# Changing a minibinder against an Avibacterium PTS EIIB domain

Target sequence: MFFNKKENEKPSPYLIEQTKQLLSALGGKTNLIHIDACITRLRLEVKDFSKINEQRLAELGSKGTLKIGENQVHIILGKSADSIAQLLKIFSNSP

Starting binder sequence: SSKEILYELLKYNWEDFMNKLLEFIFQFPSEDLKRKLMKLMFKYQAIVDDVELLSDEEEIEEKIREIKEKLVKDLIEAIEEYERQ

Folding the sequences together gives this model.
């Protein structure tokens, strides 16, 4: 999704820090198979549900964590969900 | 002082306000205090996300102003509580 960032800008330091902490609460980049967002939800496929720290996600601004099927987790974040998903993709593809 | 710094931040829009708050919070040496203050920032960001998504455009700016004031008040209270220990 195009975020209105054409003004020689980089992601917000706050958003970067929040996303780093979210990634840790999700079990790190090795636990994430697929990352997407829809309106207000982060939609993830994960390898291991037990690595997801739901209490920590709530402290990081999650309004709910929904386990769906065998490997999907939806996290209700609000308007920032797409920006967070984009950063998670970047962090997950980093060495 | 912390109080003076935090009240000066109220003049900024939400994005700049939160970035400057992060910078301010990282100056504290206590990991426990930083974690508590960050929790407040995450809580209020979630509220702002809802306001921006669900509110009429004409109401958003006023609601965000109120949220900034409440966040600053809660941050000050948390810092003062920590310093009394």
């Amino acid at each position: 999704m195009f975020f209105n960032k054409k003004e020689n800008e980089k992601p917000s330091p706050y958003l970067i820090e929040q996303t780093k902490q979210l990634l840790s609460a999700l079990g790190g980049k090795t636990n994430l198979i697929h990352i997407d967002a829809c309106i207000t939800r982060l939609r993830l496929e994960v390898k291991d549900f037990s690595k997801i720290n739901e209490q920590r996600l709530a402290e990081l601004g999650s309004k709910g964590t929904l386990k769906i099927g065998e490997n999907q987790v939806h996290i209700i974040l609000g308007k920032s969900a797409d920006s967070i998903a984009q950063l998670l993709k970047i962090f997950s593809n980093s060495p | 002082s912390s109080k003076e710094i935090l009240y000066e931040l109220l003049k900024y829009n939400w994005e700049d306000f939160m970035n400057k708050l992060l910078e301010f919070i990282f100056q504290f040496p206590s990991e426990d205090l930083k974690r508590k203050l960050m929790k407040l920032m995450f809580k209020y960001q979630a509220i702002v996300d809802d306001v921006e998504l669900l509110s009429d455009e004409e109401e958003i700016e006023e609601k965000i102003r109120e949220i900034k004031e409440k966040l600053v008040k809660d941050l000050i209270e948390a810092i003062e509580e920590y310093e009394r220990q």

Our target is a PTS EIIB type-1 domain-containing protein from Avibacterium, and our binder has 85 residues. The site on the target includes Ser12 and a helix bearing Pro13, Tyr14, Glu17, Gln18 and Gln21. It continues across Glu59, Leu60 and Lys63 to the stretch from Leu77 to Ser80. The binder faces it with helices 2 and 3.

All the structures and outcomes here come from computation, not experiment. Each trial changes the binder, starting from the best design so far, and is compared with that design.

## Trial 1: asparagine 19 to tyrosine

We begin on binder helix 2, where Asn19 rests against target Pro13 and hydrogen bonds to Ser12 and the Tyr14 backbone. Tyrosine here is predicted to destabilize the complex greatly. No reliable binding arrangement emerges, perhaps because the ring is too bulky for this spot.

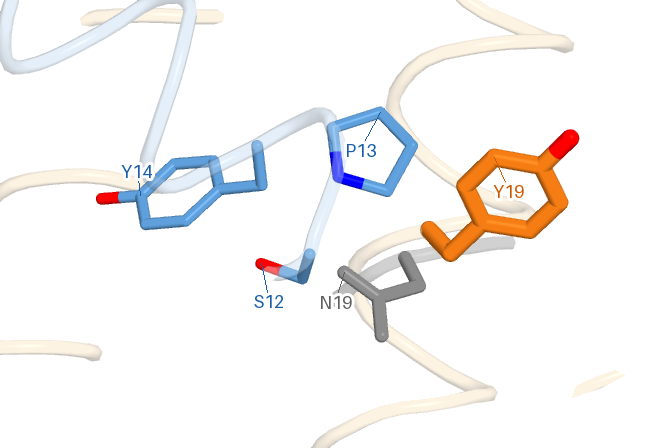
Asparagine 19 to tyrosine, with the old side chain gray, the new one orange, and target Ser12, Pro13 and Tyr14 blue. These views use one predicted model apiece and draw its polar contacts as dashes; the discussion ignores those that don't recur across predictions.

## Trial 2: asparagine 19 to aspartate

The same Asn19, beside target Ser12, Pro13 and Tyr14, now becomes aspartate. Predicted affinity is higher, and the change is carried forward. The contacts stay the same, so charge may be the reason: the start of a helix exposes backbone NH groups, which generally welcome a carboxylate.

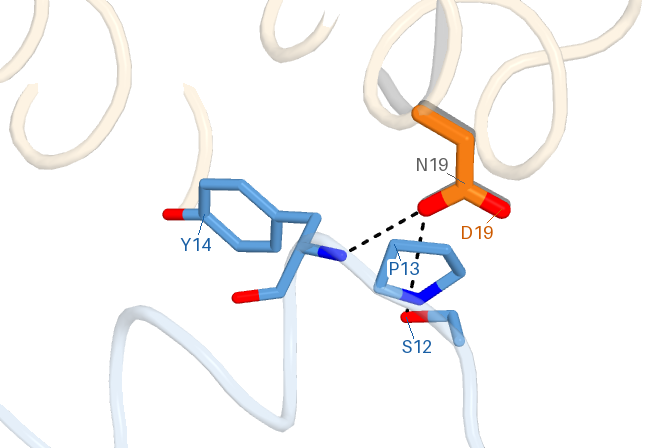
Asparagine 19 to aspartate, beside target Ser12, Pro13 and Tyr14.

## Trial 3: phenylalanine 42 to glutamate

On binder helix 3, Phe42 lies against target Tyr14, Gln18, Gln21, Glu59 and Leu60. With glutamate, the predicted effect is strongly negative. The binder cannot be placed with confidence, plausibly because a broad packing surface gives way to a negative charge near target Glu59.

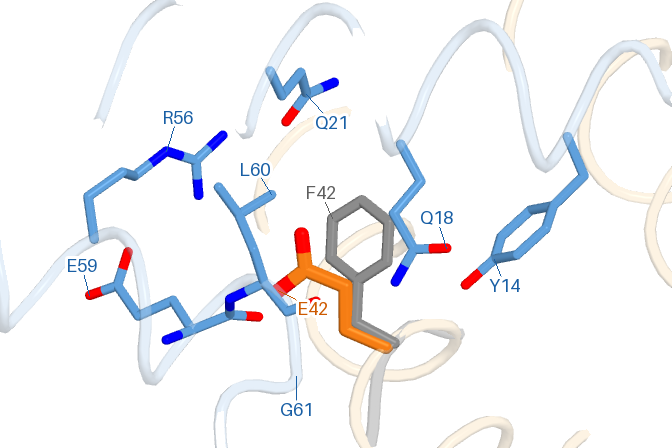
Phenylalanine 42 to glutamate, overlaid on the earlier design's pose, near target Tyr14, Gln18, Gln21, Glu59 and Leu60.

## Trial 4: aspartate 49 to glutamate

Binder Asp49, further along helix 3, only grazes target Leu77, Lys79 and Ser80 at this stage. The modelled interface improves with glutamate, which is kept. Glu49 meets target Gly78 and hydrogen bonds to Ser80, suggesting that the extra methylene brings the carboxylate within reach.

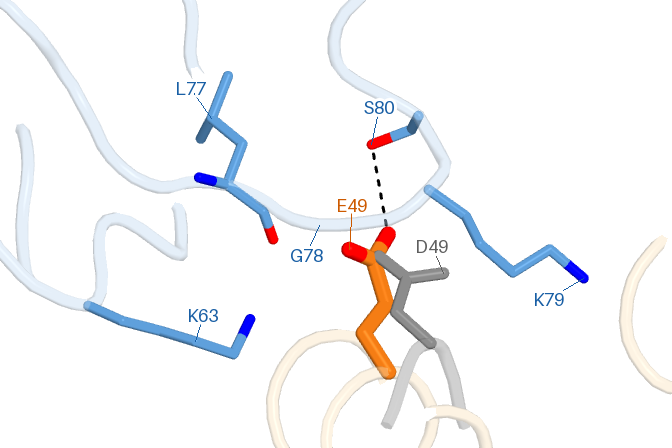
Aspartate 49 to glutamate, with target Lys63 and Leu77 through Ser80.

## Trial 5: glutamine 45 to asparagine

Gln45, on binder helix 3, leans on target Tyr14. Shortening it to asparagine is predicted to stabilize the complex, giving a new best design so far. Asn45 touches the same tyrosine, so the contacts do not explain the gain.

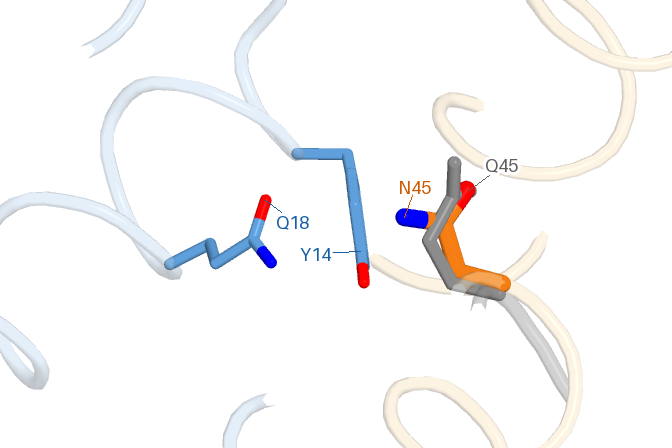
Glutamine 45 to asparagine, next to target Tyr14 and Gln18.

## Trial 6: phenylalanine 42 to asparagine

Binder Phe42, now touching target Tyr14, Gln18, Gln21 and Leu60, becomes asparagine. Predicted affinity is lower. Asn42 hydrogen bonds to Tyr14 and still reaches Leu60, while binder Met38 also meets Tyr14. That probably falls short of replacing the ring, whose contacts with both glutamines are gone.

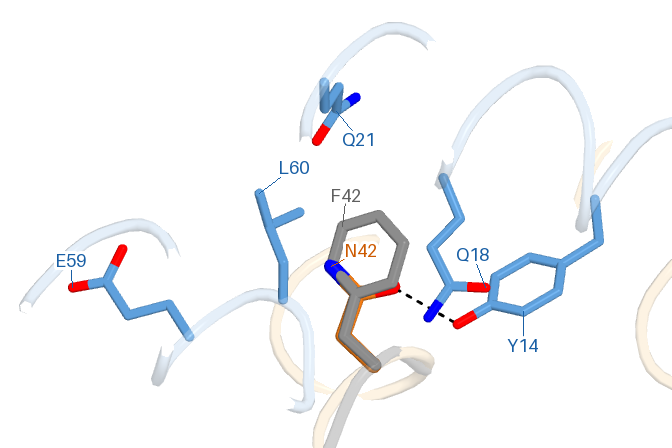
Phenylalanine 42 to asparagine, among target Tyr14, Gln18, Gln21 and Leu60.

## Trial 7: phenylalanine 26 to isoleucine, methionine 41 to phenylalanine, leucine 53 to glutamate

Binder Phe26, on helix 2, touches target Glu17. On helix 3, Met41 touches target Tyr14 and Leu53 touches target Thr40. With all three changed, the modelled interface deteriorates sharply. There is no dependable bound structure to inspect, and we cannot assign the loss to any one change.

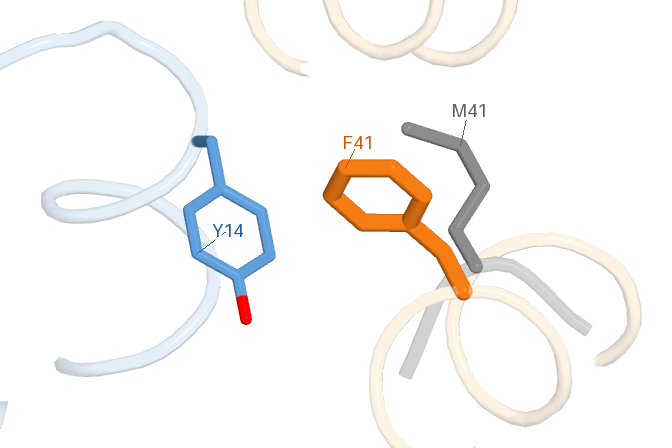
Methionine 41 to phenylalanine, beside target Tyr14.

## Trial 8: phenylalanine 42 to tyrosine

This change adds a hydroxyl to the binder ring that sits against target Tyr14, Gln18, Gln21 and Leu60. Predicted affinity is about the same, so phenylalanine stays. Tyr42 keeps all those partners except Gln21, and the shared ring probably does much the same job.

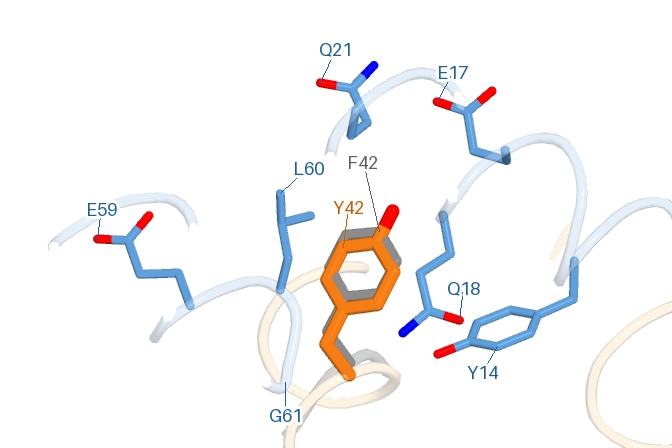
Phenylalanine 42 to tyrosine, among target Tyr14, Gln18, Gln21 and Leu60.

## Trial 9: glutamate 49 to leucine

Binder Glu49 now contacts target Gly78 and hydrogen bonds to the Ser80 side chain and the backbone of Lys79 and Ser80. Leucine is predicted to destabilize the complex severely. It only brushes target Lys63 and Leu77, although the backbone of binder Ala46 gains a hydrogen bond to Lys63. The likely cost is the carboxylate's hydrogen bonds, which a hydrocarbon cannot make.

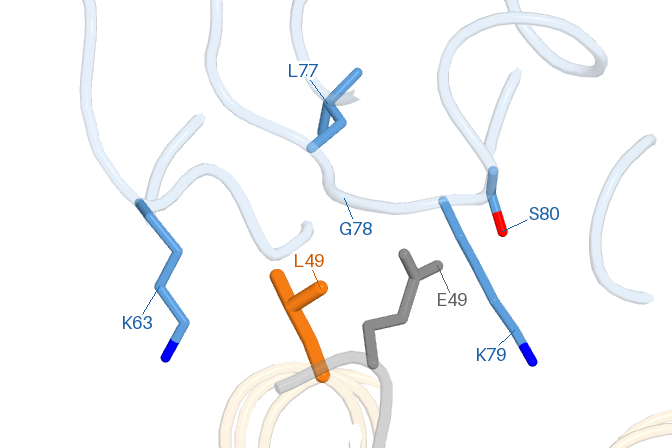
Glutamate 49 to leucine, with target Lys63 and Leu77 through Ser80.

## Trial 10: aspartate 19 to leucine

Binder Asp19 sits against target Pro13 and hydrogen bonds to Ser12 and the Tyr14 backbone. With leucine, predicted affinity is far lower. As with tyrosine, the binder's placement becomes uncertain, which suggests that this position needs a short hydrogen bond acceptor.

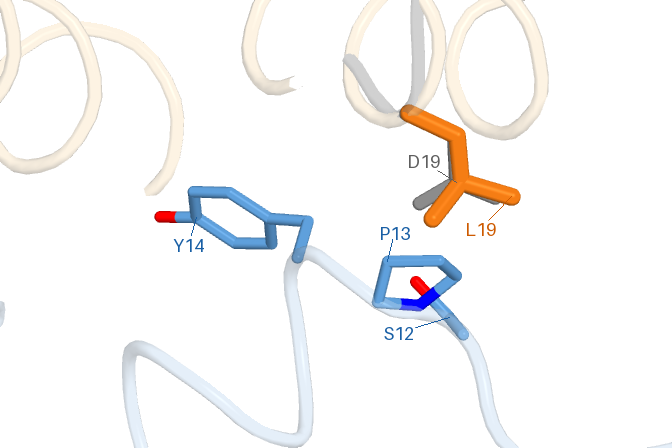
Aspartate 19 to leucine, overlaid on the earlier design's pose, with target Ser12, Pro13 and Tyr14.

## Trial 11: aspartate 16 to tryptophan, phenylalanine 26 to arginine, glutamate 52 to asparagine

On binder helix 2, Asp16 has no lasting partner on the target, and Phe26 rests on target Glu17. Glu52, on helix 3, forms a salt bridge with target Lys79. The combined predicted effect is positive, and all three changes are carried forward.

Arg26 forms a salt bridge with Glu17, Trp16 finds no consistent contact, and Asn52 hardly reaches Lys79. The backbone of binder Ala46 also gains a hydrogen bond to target Lys63. The new charge pair is a plausible explanation, but this trial does not isolate it.

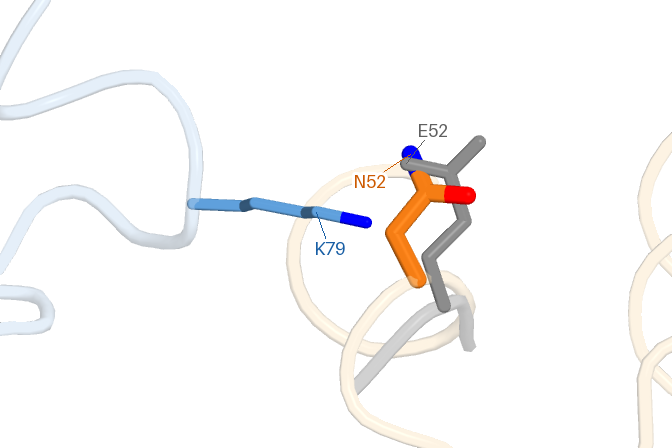
Glutamate 52 to asparagine, beside target Lys79.

## Trial 12: asparagine 45 to aspartate

Binder Asn45, against target Tyr14, trades its amide for a carboxylate. The modelled interface deteriorates greatly. Yet Asp45 keeps that contact and adds a hydrogen bond to Tyr14, and binder Lys39 gains a salt bridge with target Glu59. The contacts do not account for the loss, though partly burying a charge might.

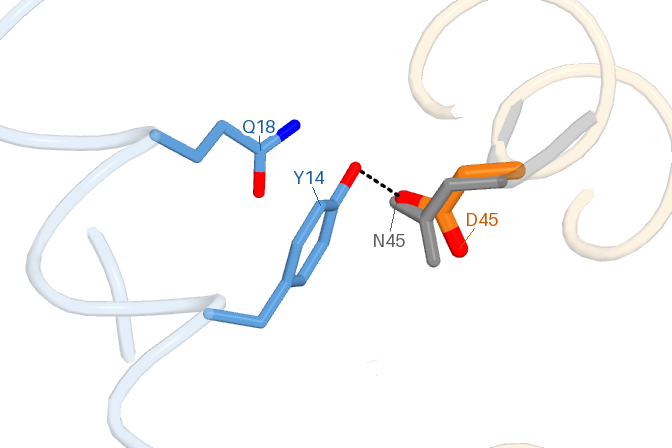
Asparagine 45 to aspartate, next to target Tyr14 and Gln18.

## Trial 13: phenylalanine 42 to leucine

Leucine replaces the binder ring that spans target Tyr14, Gln18, Gln21 and Leu60. Predicted affinity is much lower. Of those partners only Gln21 is lost, and binder Met38 gains contacts with target Tyr14 and Glu17. Since tyrosine also loses Gln21 without a clear penalty, the flat aromatic shape may be what leucine lacks.

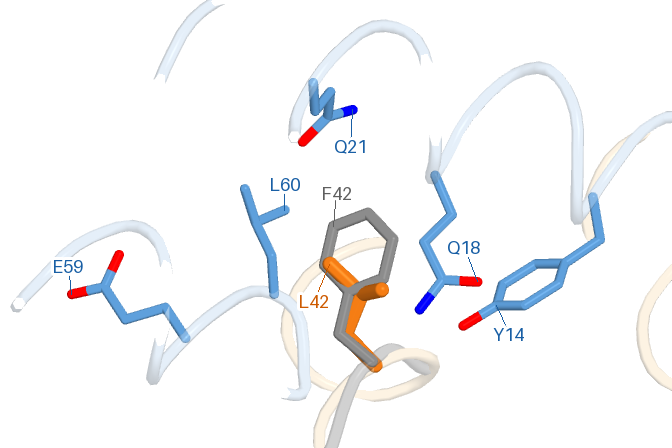
Phenylalanine 42 to leucine, among target Tyr14, Gln18, Gln21 and Leu60.

## Trial 14: phenylalanine 42 to tyrosine

Tyrosine comes up again, now alongside the changes from trial 11, with binder Phe42 still touching target Tyr14, Gln18, Gln21 and Leu60. The predicted effect is roughly neutral, and Phe42 remains. Again Tyr42 retains every partner but Gln21, consistent with either ring fitting here.

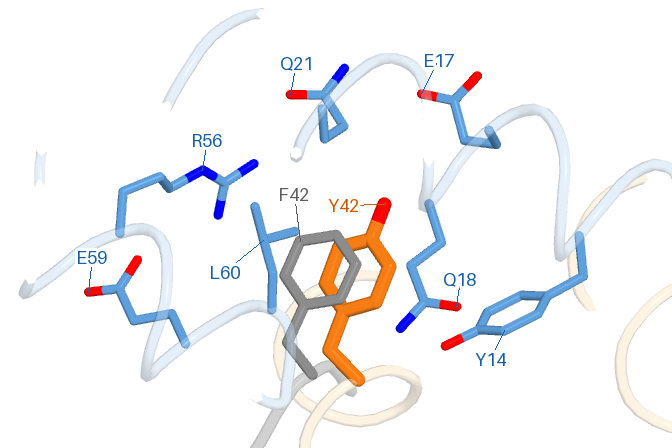
Phenylalanine 42 to tyrosine, with target Tyr14, Glu17, Gln18, Gln21 and Leu60.

## Trial 15: arginine 26 to proline

Binder Arg26 pairs with the charge of target Glu17. Changing it to proline is predicted to destabilize the complex. Pro26 makes no persistent target contact, although binder Lys39 picks up a salt bridge with target Glu59. The loss could reflect the missing Glu17 pairing, proline's tendency to disturb a helix, or both.

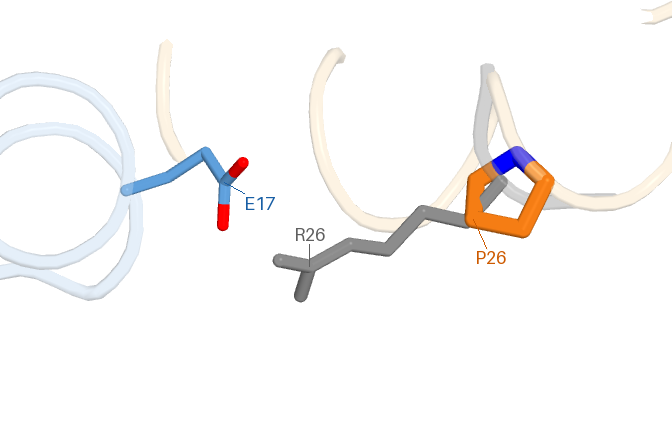
Arginine 26 to proline, beside target Glu17.

## Trial 16: asparagine 45 to leucine

Binder Asn45, beside target Tyr14, becomes a nonpolar leucine. The predicted effect is large and negative. Leu45 still touches Tyr14, but binder Met41 and Phe42 no longer do, and binder Asp19 loses its hydrogen bond to target Ser12. Binder Lys39 and Ala46 gain contacts with target Glu59 and Gly61, respectively. Leucine seems to shift the interface, unsettling its neighbours.

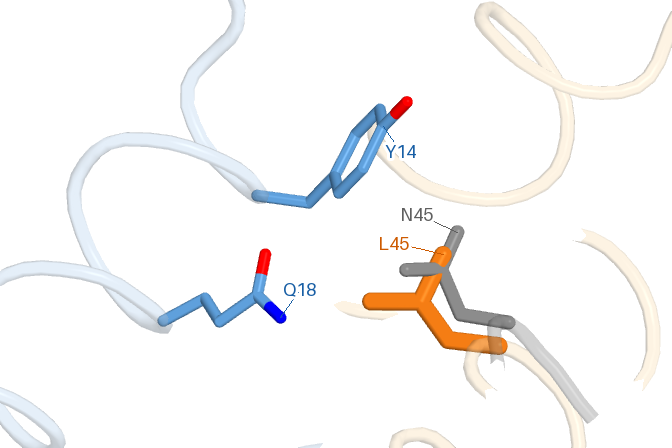
Asparagine 45 to leucine, next to target Tyr14 and Gln18.

## Trial 17: leucine 22 to methionine

Leu22, on binder helix 2, nestles against target Pro13 and Glu17. With methionine, predicted affinity is lower. Met22 keeps both partners and adds target Tyr14, while binder Glu15, Glu23 and Met38 newly touch target Met1, Pro13 and Glu17, respectively. These additions leave the loss unexplained, though a more flexible side chain may cost more to hold in place.

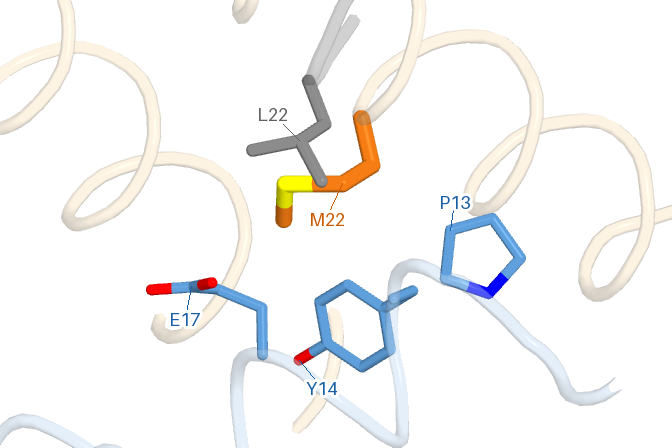
Leucine 22 to methionine, with target Pro13, Tyr14 and Glu17.

## Trial 18: phenylalanine 42 to histidine

Binder Phe42, against target Tyr14, Gln18, Gln21 and Leu60, gives way to a smaller, polar ring. The modelled interface deteriorates. His42 touches Tyr14, Gln18 and Leu60 and hydrogen bonds to Tyr14 and Gln21, while binder Lys39 pairs with target Glu59. As with asparagine, hydrogen bonding may only partly make up for losing the larger ring.

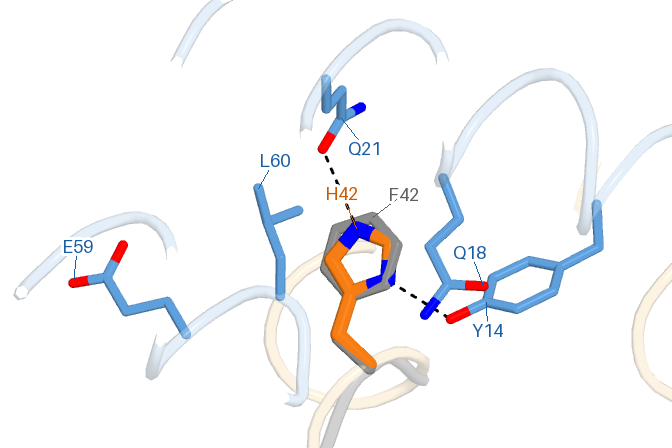
Phenylalanine 42 to histidine, among target Tyr14, Gln18, Gln21 and Leu60.

## Trial 19: leucine 22 to glutamine

Binder Leu22, on target Pro13 and Glu17, becomes glutamine. This is predicted to destabilize the complex strongly. Gln22 touches both and also target Tyr14, but binder Arg26 loses its salt bridge to Glu17, and binder Glu49 loses its hydrogen bonds to target Ser80. A flexible, polar side chain here may alter how both helices sit.

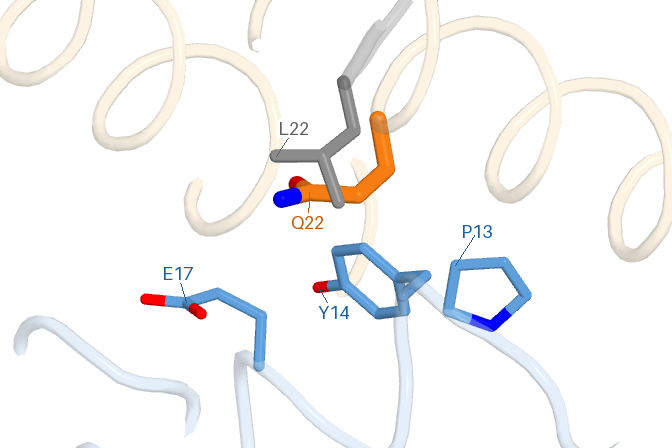
Leucine 22 to glutamine, with target Pro13, Tyr14 and Glu17.

## The resulting design

The best design overall comes from trial 11: SSKEILYELLKYNWEWFMDKLLEFIRQFPSEDLKRKLMKLMFKYNAIVEDVNLLSDEEEIEEKIREIKEKLVKDLIEAIEEYERQ

It carries aspartate 16 to tryptophan, asparagine 19 to aspartate, phenylalanine 26 to arginine, glutamine 45 to asparagine, aspartate 49 to glutamate and glutamate 52 to asparagine. Its predicted affinity is far higher than the starting design's, and its interface is modelled with confidence.

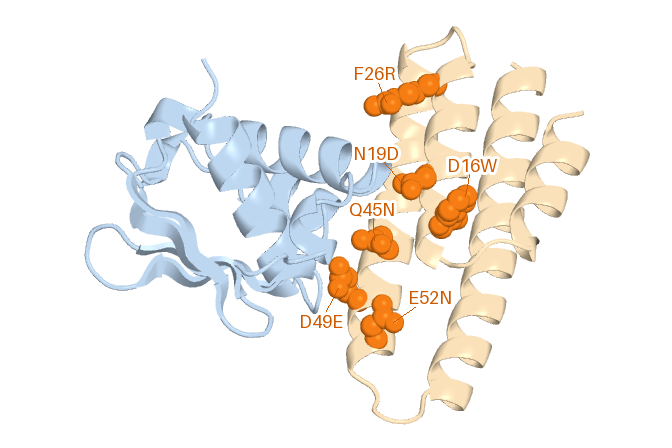
The whole final complex, with the target pale blue, the binder pale orange, and side chains that differ from the start as orange spheres.

## What this target wants from a binder

The predictions favor a binder that surrounds target Tyr14, here with Met18, Met41, Phe42 and Asn45. Binder position 42 does best with a six-membered aromatic ring, either phenylalanine or tyrosine, and position 45 with a short, neutral amide. At position 22, leucine is preferred against target Pro13 and Glu17.

On either side, the predictions favor carboxylates of suitable reach: aspartate at binder position 19 for target Ser12 and the Tyr14 backbone, and glutamate at 49 for target Lys79 and Ser80. Salt bridges from binder Arg26 to target Glu17 and from binder Asp50 to target Lys63 add to the modelled interface, although arginine arrives with other changes and Asp50 is never varied.

The predictions argue against bulky or nonpolar replacements at binder position 19, leucine at 49, aspartate or leucine at 45, smaller side chains at 42, methionine or glutamine at 22, and proline at 26. Several of these add contacts while lowering predicted affinity, so judge a change by its chemistry and by what happens across the whole interface.